# Mutating a minibinder against a Bet v I family protein from Linum

The target was a Bet v I/Major latex protein domain-containing protein from Linum.

Target sequence: MAQLQKLETKAPMKSPEKIAAFFRDSFTTLPRLLPDIFKTAEIVGGGHKAGPGSVMLFQYSLPGSPLMSMKVKWEEEAMDTEEEEEEEGKKSFTLTAIEGEVLEMYKGYSLKIEMDSNAGQSLWIIQYELANPNAPPLHAYIQVCNQLAKAFDKYC

Starting binder sequence: SERAARAALLREMTVAGAAPAYYLSALREAKRSGSEPDQEELRRENERMEREYLRKKEEYERLL

Folding the sequences together gives this model.
């Protein structure tokens, strides 16, 4: 039985580049963007700016669920990836869970966000690894991604 | 408005997709009792939640 799972959603957006800018410059304001879901957001080590190598901590409450937390690392781009992922107006970054309830339920969790300014869209990709074949899909998490994409277009 | 209705339904889809909370609770209960989670019960609950999620998703898509 396959253990690695993937959920993805594609969101039309006017300014997909604002996603990375938000995480870079404004992550600590995440609870203002979706206050029903995100309760706290901070950069480990302090400050308001983030980037590759940064560790970010947030608390969130999915509907019908207790308050949870996740600590994620903004993955660094590898030195010998001189390959151009950014051709044609595409950029991406990956947030990988390093602590949180999600890792109590699953062996691994990461979110990759591809921002395609030329196509006016973003692609949000959750990958997670099952420890139990009867663990549920992370539909709630992918739907939060949809809500974030809509909020970015509305407020940012 | 139609935008507000779609946003509300999107939040309802998120509720229907809240299976992780059930799973976390089941894992913690099994650990507390020194046992394994009931695999058949987990499978049945996953199927129930998946049906509910897909029903809400279809409803959302009809409003687009």
């Amino acid at each position: 039985m396959a253990q690695l799972q993937k959920l993805e959603t594609k969101a039309p957006m006017k300014s997909p580049e604002k996603i990375a800018a938000f995480f870079r410059d404004s992550f600590t304001t995440l609870p203002r963007l979706l206050p029903d879901i995100f309760k706290t957001a901070e950069i480990v080590g302090g400050g308001h700016k983030a980037g590759p190598g940064s560790v970010m901590l947030f608390q969130y409450s999915l509907p019908g669920s207790p308050l949870m937390s996740m600590k994620v690392k903004w993955e660094e781009e590898a030195m010998d990836t001189e390959e151009e992922e950014e051709e044609e107006g595409k950029k991406s970054f990956t947030l990988t869970a390093i602590e949180g309830e999600v890792l109590e339920m699953y062996k691994g969790y990461s979110l990759k966000i591809e921002m395609d300014s030329n196509a006016g869209q973003s692609l949000w990709i959750i990958q997670y690894e099952l420890a139990n074949p009867n663990a549920p899909p992370l539909h709630a998490y992918i739907q939060v991604c949809n809500q974030l994409a809509k909020a970015f277009d509305k407020y940012c | 408005s139609e935008r507000a209705a779609r946003a509300a339904l999107l939040r309802e889809m998120t509720v229907a997709g809240a299976a992780p909370a059930y799973y976390l609770s089941a894992l913690r209960e099994a650990k507390r009792s020194g046992s394994e989670p009931d695999q058949e019960e987990l499978r049945r609950e996953n199927e129930r939640m998946e049906r509910e999620y897909l029903r809400k998703k279809e409803e959302y898509e009809r409003l687009l």

None of these binders was made or assayed, so every structure and binding effect described here is a prediction.

## 1. T14A/L24F/Q39L

In the starting binder, T14 lay against target P63 and A140 and hydrogen-bonded to Q147. Binder L24 packed against target E101, E104 and M105, while binder Q39 hydrogen-bonded to target N134.

This candidate ranked far worse than the start, and no reliable binding pose emerged. Losing polar side chains at 14 and 39 or adding bulk at 24 could each have contributed.

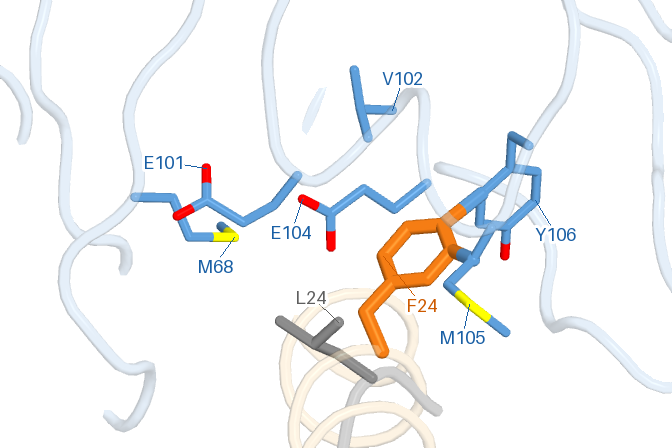
L24F near target E101, E104 and M105, with the old side chain in gray, the new one in orange and target residues in blue. The close-ups each come from a single predicted structure, whose polar contacts are dashed; the description keeps to bonds found in a majority of the models.

## 2. L24F

Here the only mutation was at binder L24, the first-helix leucine that rested on target E101, E104 and M105.

Predicted affinity fell. The phenylalanine kept M105 but no longer packed on either glutamate, and binder P20 traded target M105 and Y141 for P136. A rigid, flat ring probably fitted this helical surface less well than a branched leucine.

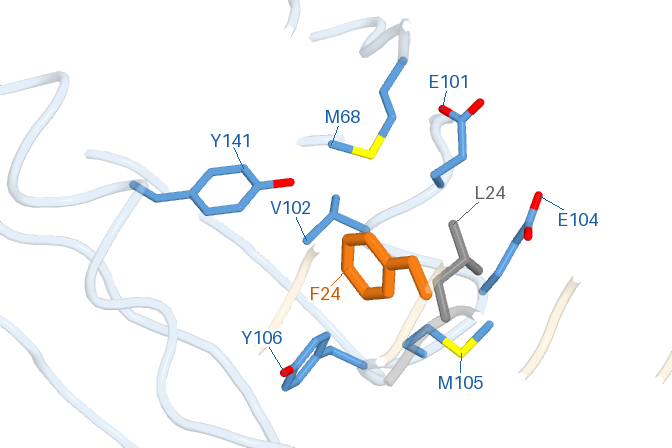
L24F beside target E101, E104, M105 and Y141.

## 3. L24R

The binder leucine contacting target E101, E104 and M105 became a positively charged arginine.

The mutation was predicted to be very harmful, leaving no dependable pose. Nearby glutamates can make arginine look attractive, but binder R28 already formed a salt bridge with E104. Position 24 seemed to need compact, nonpolar packing more than another charge.

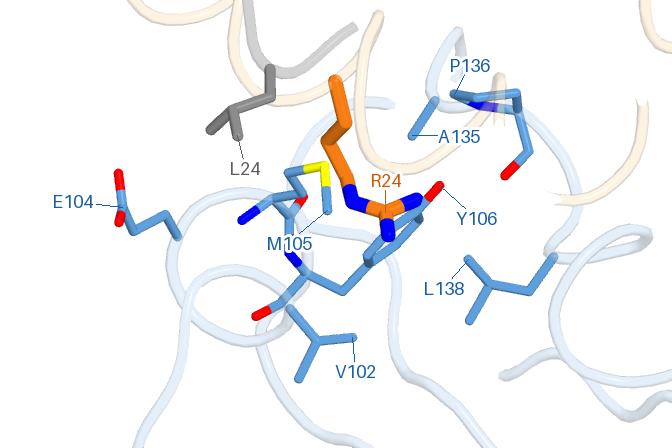
L24R, with the variant laid onto the earlier design's pose, near target E104, M105 and Y106.

## 4. N46F

On the binder's second helix, N46 hydrogen-bonded to the backbone of target N134 and packed against P136.

With phenylalanine there, the binder was predicted to bind much more weakly and could not be placed with confidence. The ring could not make that hydrogen bond and may have been too large to sit beside the loop. The starting binder remained the best design so far.

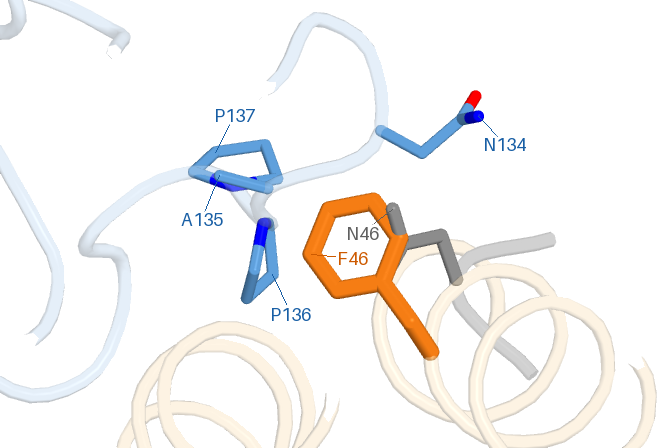
N46F, with the variant laid onto the earlier design's pose, beside target N134 through P137.

## 5. L10A/A19S/A21F

All three positions lay on the binder's first helix, where L10 touched target Q147, A19 touched P136 and A21 touched S65.

The candidate ranked better and became the best design so far, so its mutations were carried forward. A10 made no lasting contact, S19 hydrogen-bonded to target S65, and F21 covered S65 and P66. Binder Y23 also gained a hydrogen bond to the backbone of target M105. A firmer hold on the S65 loop plausibly helped, since aromatic rings pack well against proline, but no single mutation could be credited.

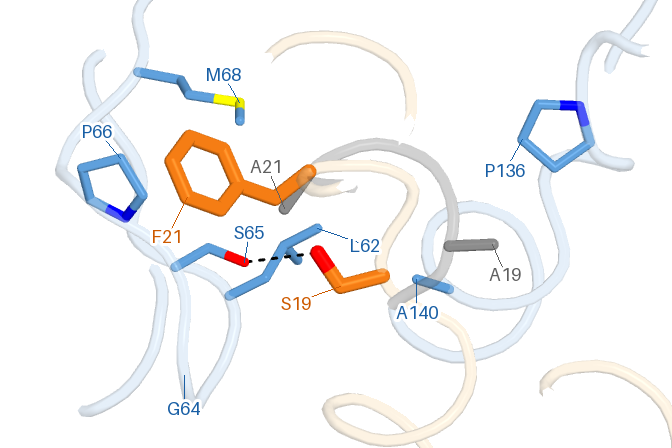
A21F and A19S near target S65, P66 and P136.

## 6. L42Y/R43H/N46Y

These second-helix binder residues all faced target N134: L42 packed on it, R43 grazed it, and N46 bonded to its backbone while resting on P136.

Predicted affinity dropped sharply. The binder adopted a different pose, in which none of the new side chains held a contact with the target. So many rings may have crowded the face that had met the loop.

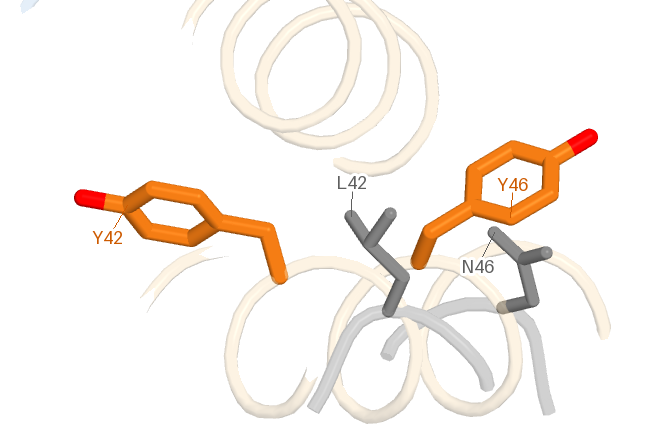
N46Y and L42Y, with the old binder laid onto the new pose and no target residue close enough to draw.

## 7. A16S/A18H/R43A

Binder A16 sat against target P63, binder A18 against H139 and A140, and binder R43 just reached N134.

The combination ranked far worse. S16 only brushed P63, H18 packed on target P137 and H139, and A43 stayed marginally in touch with N134. Elsewhere, binder Y23 lost its hydrogen bond to target M105, L27 lost its packing on M105, and F21 left S65. The mutations may have nudged the first helix out of its seat.

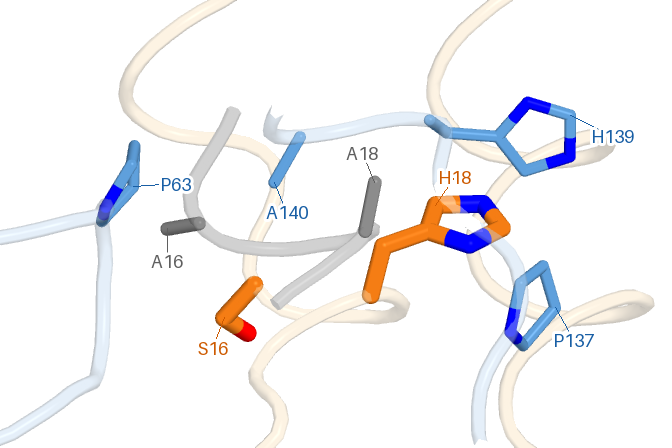
A18H and A16S near target P63, P137, H139 and A140.

## 8. T14S

In the best design so far, binder T14 had no persistent contact with the target. Serine shortened it by a methyl group.

This was predicted to be strongly harmful. S14 made no stable contact either, but the bond from binder Y23 to the target M105 backbone disappeared. The local contacts did not explain so large an effect.

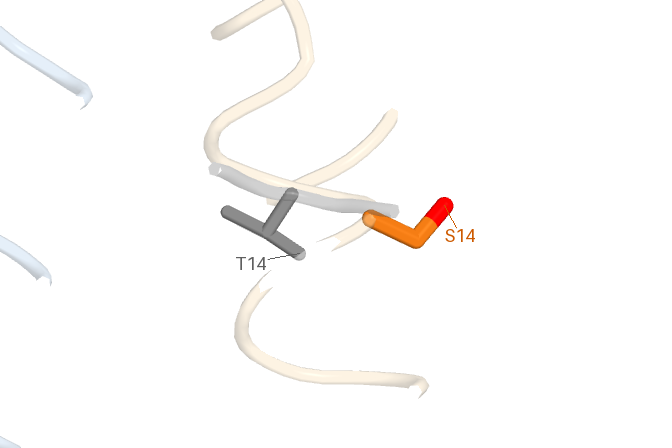
T14S, with no target residue close enough to draw.

## 9. A18Q

Binder A18, packed against target H139 and A140, was replaced by the longer, polar glutamine.

The candidate was predicted to bind far more weakly. Q18 kept the same partners, but binder Y23 switched its hydrogen bond from target M105 to N132, and binder L27 came off M105. As with the candidate carrying H18, a larger residue in this snug spot may have displaced the helix.

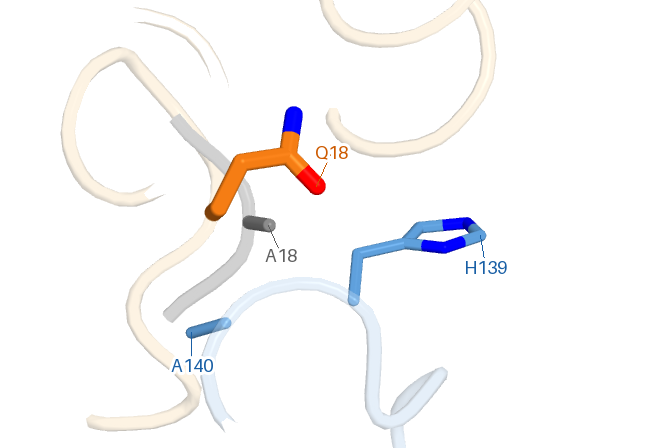
A18Q against target H139 and A140.

## 10. Y23F

Binder Y23 packed among target M105, N132, A135 and P136 and hydrogen-bonded to the M105 backbone. Phenylalanine kept the ring and removed the hydroxyl.

Predicted affinity fell steeply, and no trustworthy pose remained. The hydroxyl probably helped fix the ring in place by pairing with the target backbone, something nonpolar packing could not replace.

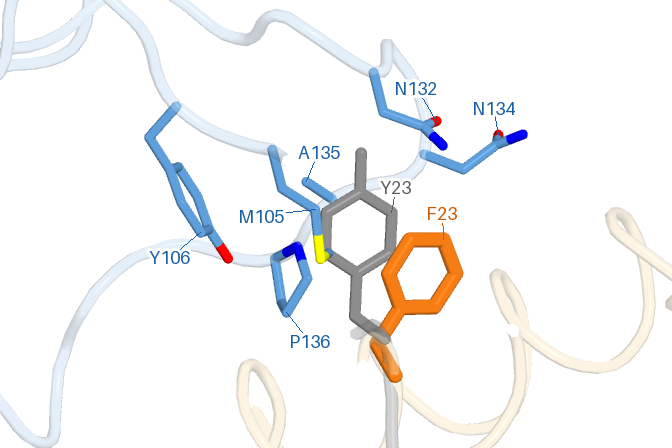
Y23F among target M105, N132, A135 and P136.

## 11. R32E

This mutation reversed the charge of binder R32, a first-helix residue with no regular partner on the target.

The swap was predicted to be harmless, ranking about level with the best design so far, and was not kept. E32 also stayed clear of the target, which likely explained why its charge mattered little.

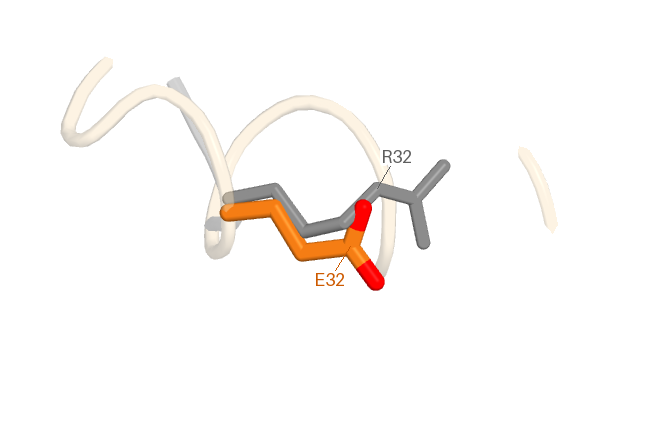
R32E, with no target residue near enough to be shown.

## 12. R11Y/L24I/R43D

Binder R11 leaned on target Q147, binder L24 packed on E101, E104 and M105, and binder R43 lightly touched N134.

The candidate ranked much worse and lacked a credible pose. Isoleucine branches closer to the backbone than leucine and may have fitted poorly, but the loss of both arginines could equally have been responsible.

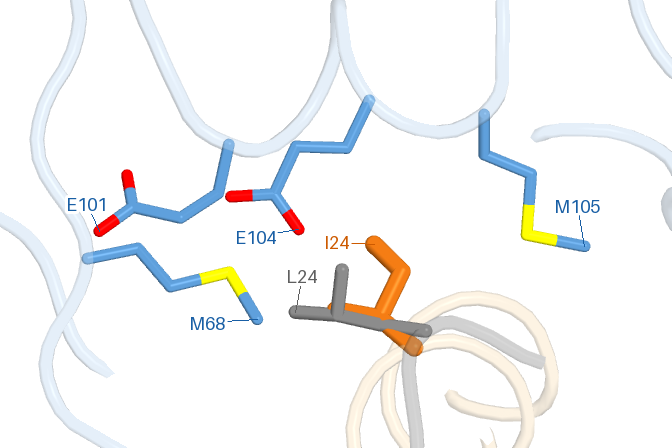
L24I near target M68, E101, E104 and M105.

## 13. P20G/Y23L/L64V

Binder P20 packed against target M105 and Y141. Binder Y23 bonded to the M105 backbone and lay along N132, A135 and P136, while the binder's terminal L64 had no settled contact.

Together these mutations were predicted to be very harmful, and the pose became uncertain. Y23L removed both ring and hydroxyl, a plausible cause given Y23F. Glycine might also have loosened the helix, though its effect was not isolated.

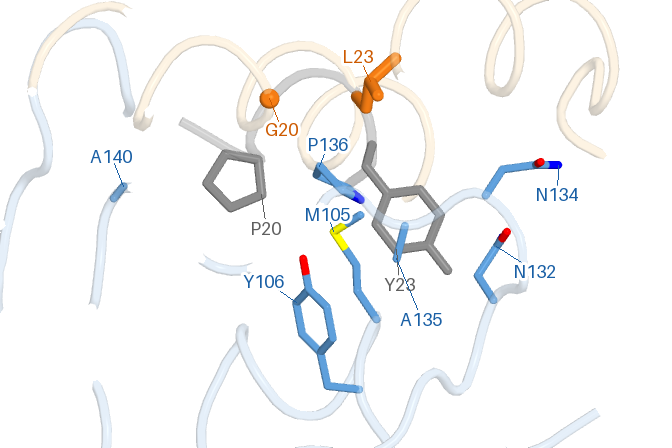
Y23L and P20G near target M105, Y106, P136 and A140.

## 14. N46S

Binder N46, which bonded to the target N134 backbone and packed on P136, became the smaller, still polar serine.

Predicted binding weakened greatly, with no convincing pose. Serine may have been too short to reach the loop. Taken with N46F, this suggested that the site needed asparagine's particular size and polarity.

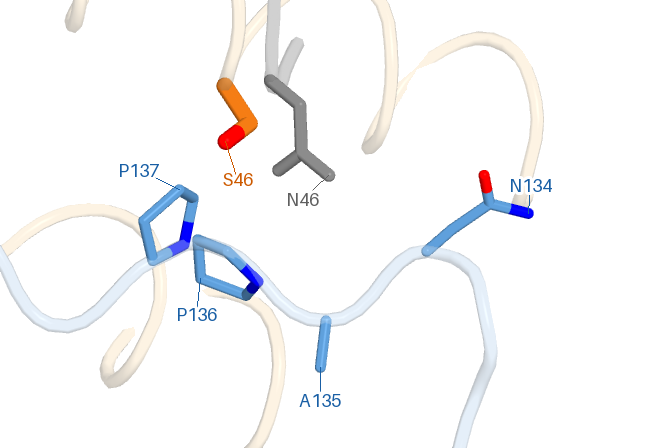
N46S, with the variant laid onto the earlier design's pose, beside target N134, A135 and P136.

## 15. R11K/Y23W/L27K

Binder R11 contacted target Q147. Binder Y23 and L27 both packed on target M105, with Y23 also bonding to its backbone.

This candidate ranked far worse, and its placement was unreliable. Tryptophan lacked the tyrosine hydroxyl, and K27 put a charge where leucine had covered a methionine. Either could have disrupted the patch, and an effect of R11K could not be excluded.

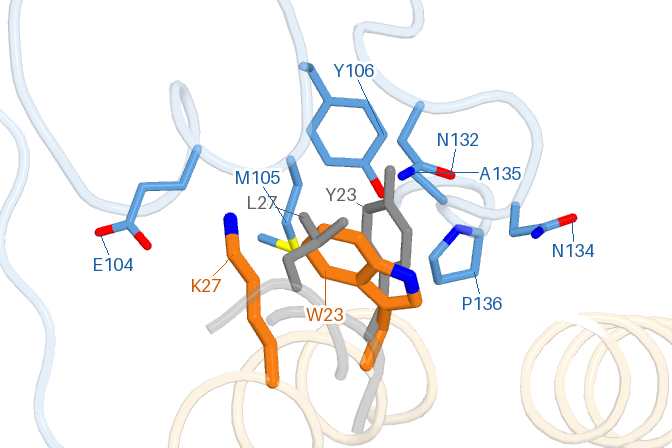
Y23W and L27K near target E104, M105, N132 and P136.

## 16. A18G/R43K/N46M

Binder A18 rested on target H139 and A140, binder R43 skimmed N134, and binder N46 contacted the N134 backbone and P136.

Predicted affinity fell a long way, and no pose could be trusted. Methionine lacked asparagine's amide, consistent with the earlier results at 46, while glycine gave up the methyl packing at 18. Their shares, and that of R43K, could not be separated.

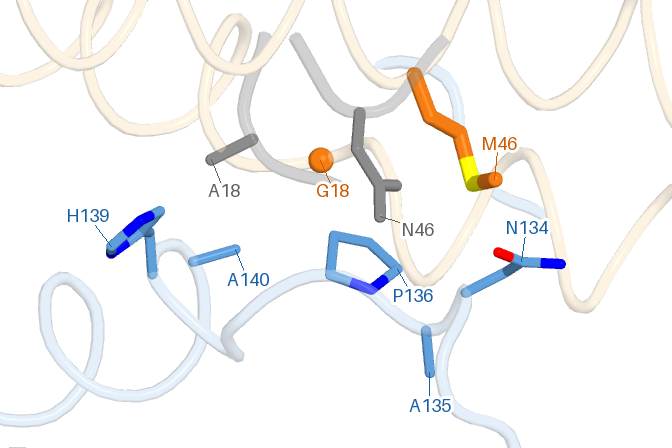
N46M and A18G near target N134, P136, H139 and A140.

## 17. P20N

Binder P20 sat within the first helix, against target M105 and Y141. Asparagine replaced its ring with a small polar side chain.

The binder was predicted to bind much more tightly and became the best design so far. N20 made only light contacts, with target M105, Y106, P136 to L138, A140 and Y141. Around it, binder E12 gained a hydrogen bond to target Q143, M13 reached P63 and A16 reached H139. Binder V15 left target P63, while L42's packing and N46's hydrogen bond at N134 were lost.

Proline constrains the backbone and cannot donate a backbone hydrogen bond, so replacing it may have let the helix settle differently. That seemed a likelier source of the gain than N20's own faint contacts.

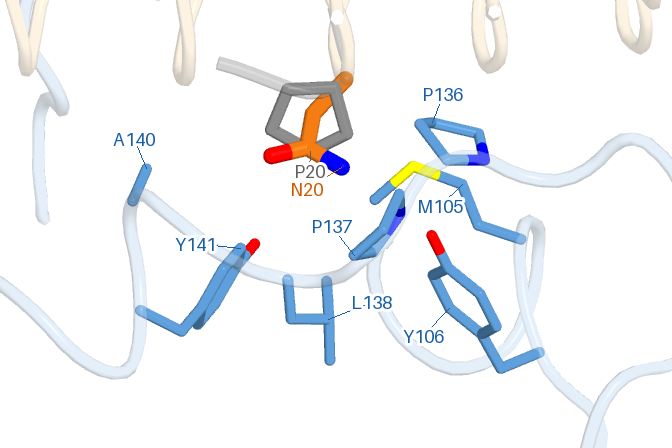
P20N among target M105, Y106, L138, A140 and Y141.

## 18. A18Q

In the binder carrying N20, A18 lay at the fringe of target P63 and G64. It was again changed to glutamine.

Predicted affinity was essentially unchanged, and the mutation was not kept. Q18 packed on target G64 and binder M13 gained target Q147, but binder G17 lost a backbone hydrogen bond to target S65. Position 18 no longer pressed on H139 and A140, which probably left room for a side chain that had been costly in candidate 9.

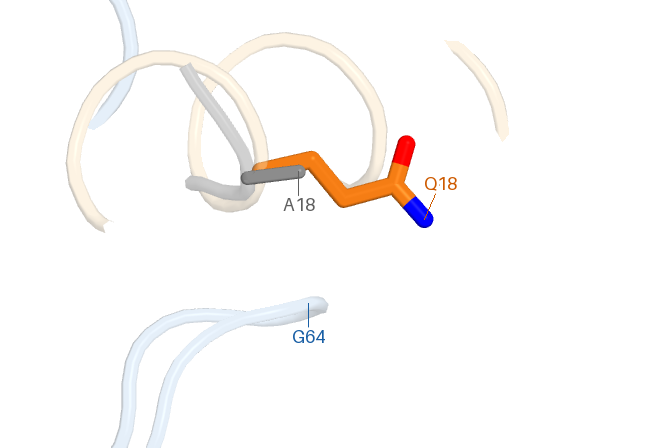
A18Q beside target G64.

## The final design and what the target wants

The best design overall was candidate 17, carrying L10A/A19S/P20N/A21F. It ranked far better than the start, and its interface was predicted with confidence.

Final binder sequence: SERAARAALAREMTVAGASNFYYLSALREAKRSGSEPDQEELRRENERMEREYLRKKEEYERLL

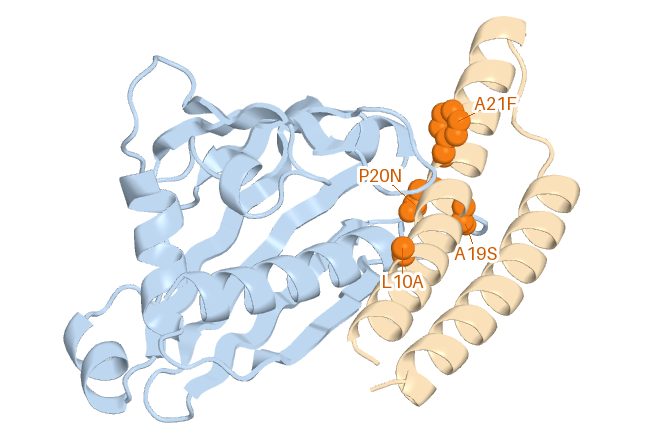
The whole final complex, with the target in pale blue, the binder in pale orange and side chains that differ from the start as orange spheres.

The predictions favored a first helix anchored around target M105. Binder position 23 wanted tyrosine, with a ring for packing and a hydroxyl to reach the backbone. Position 24 did best as leucine, with phenylalanine and arginine both ranking worse. Binder L27 added nonpolar cover on M105, and R28 paired with target E104.

At binder position 20, asparagine was strongly favored over proline. F21 lay on target S65 and P66, although its predicted benefit was seen only together with A10 and S19. Binder L9, E12 and M13 met target Q143, and the small A16 fitted against H139 and A140.

On the second helix, the predictions favored keeping N46 beside target P136, although its hydrogen bond to N134 did not survive into the final design. Binder Q39 bonded to target N132 and N134, E50 to H139, and Y60 to K150, with Y53 packed on H139. None of those binder positions was mutated on its own, except 46.

The predictions argued against removing the Y23 hydroxyl, putting a charge or ring at 24, placing aromatics or serine at 46, and shortening T14 to serine. Glutamine at 18 was tolerated only once that position had moved away from target H139 and A140, so a mutation had to be judged in the pose of the design that carried it.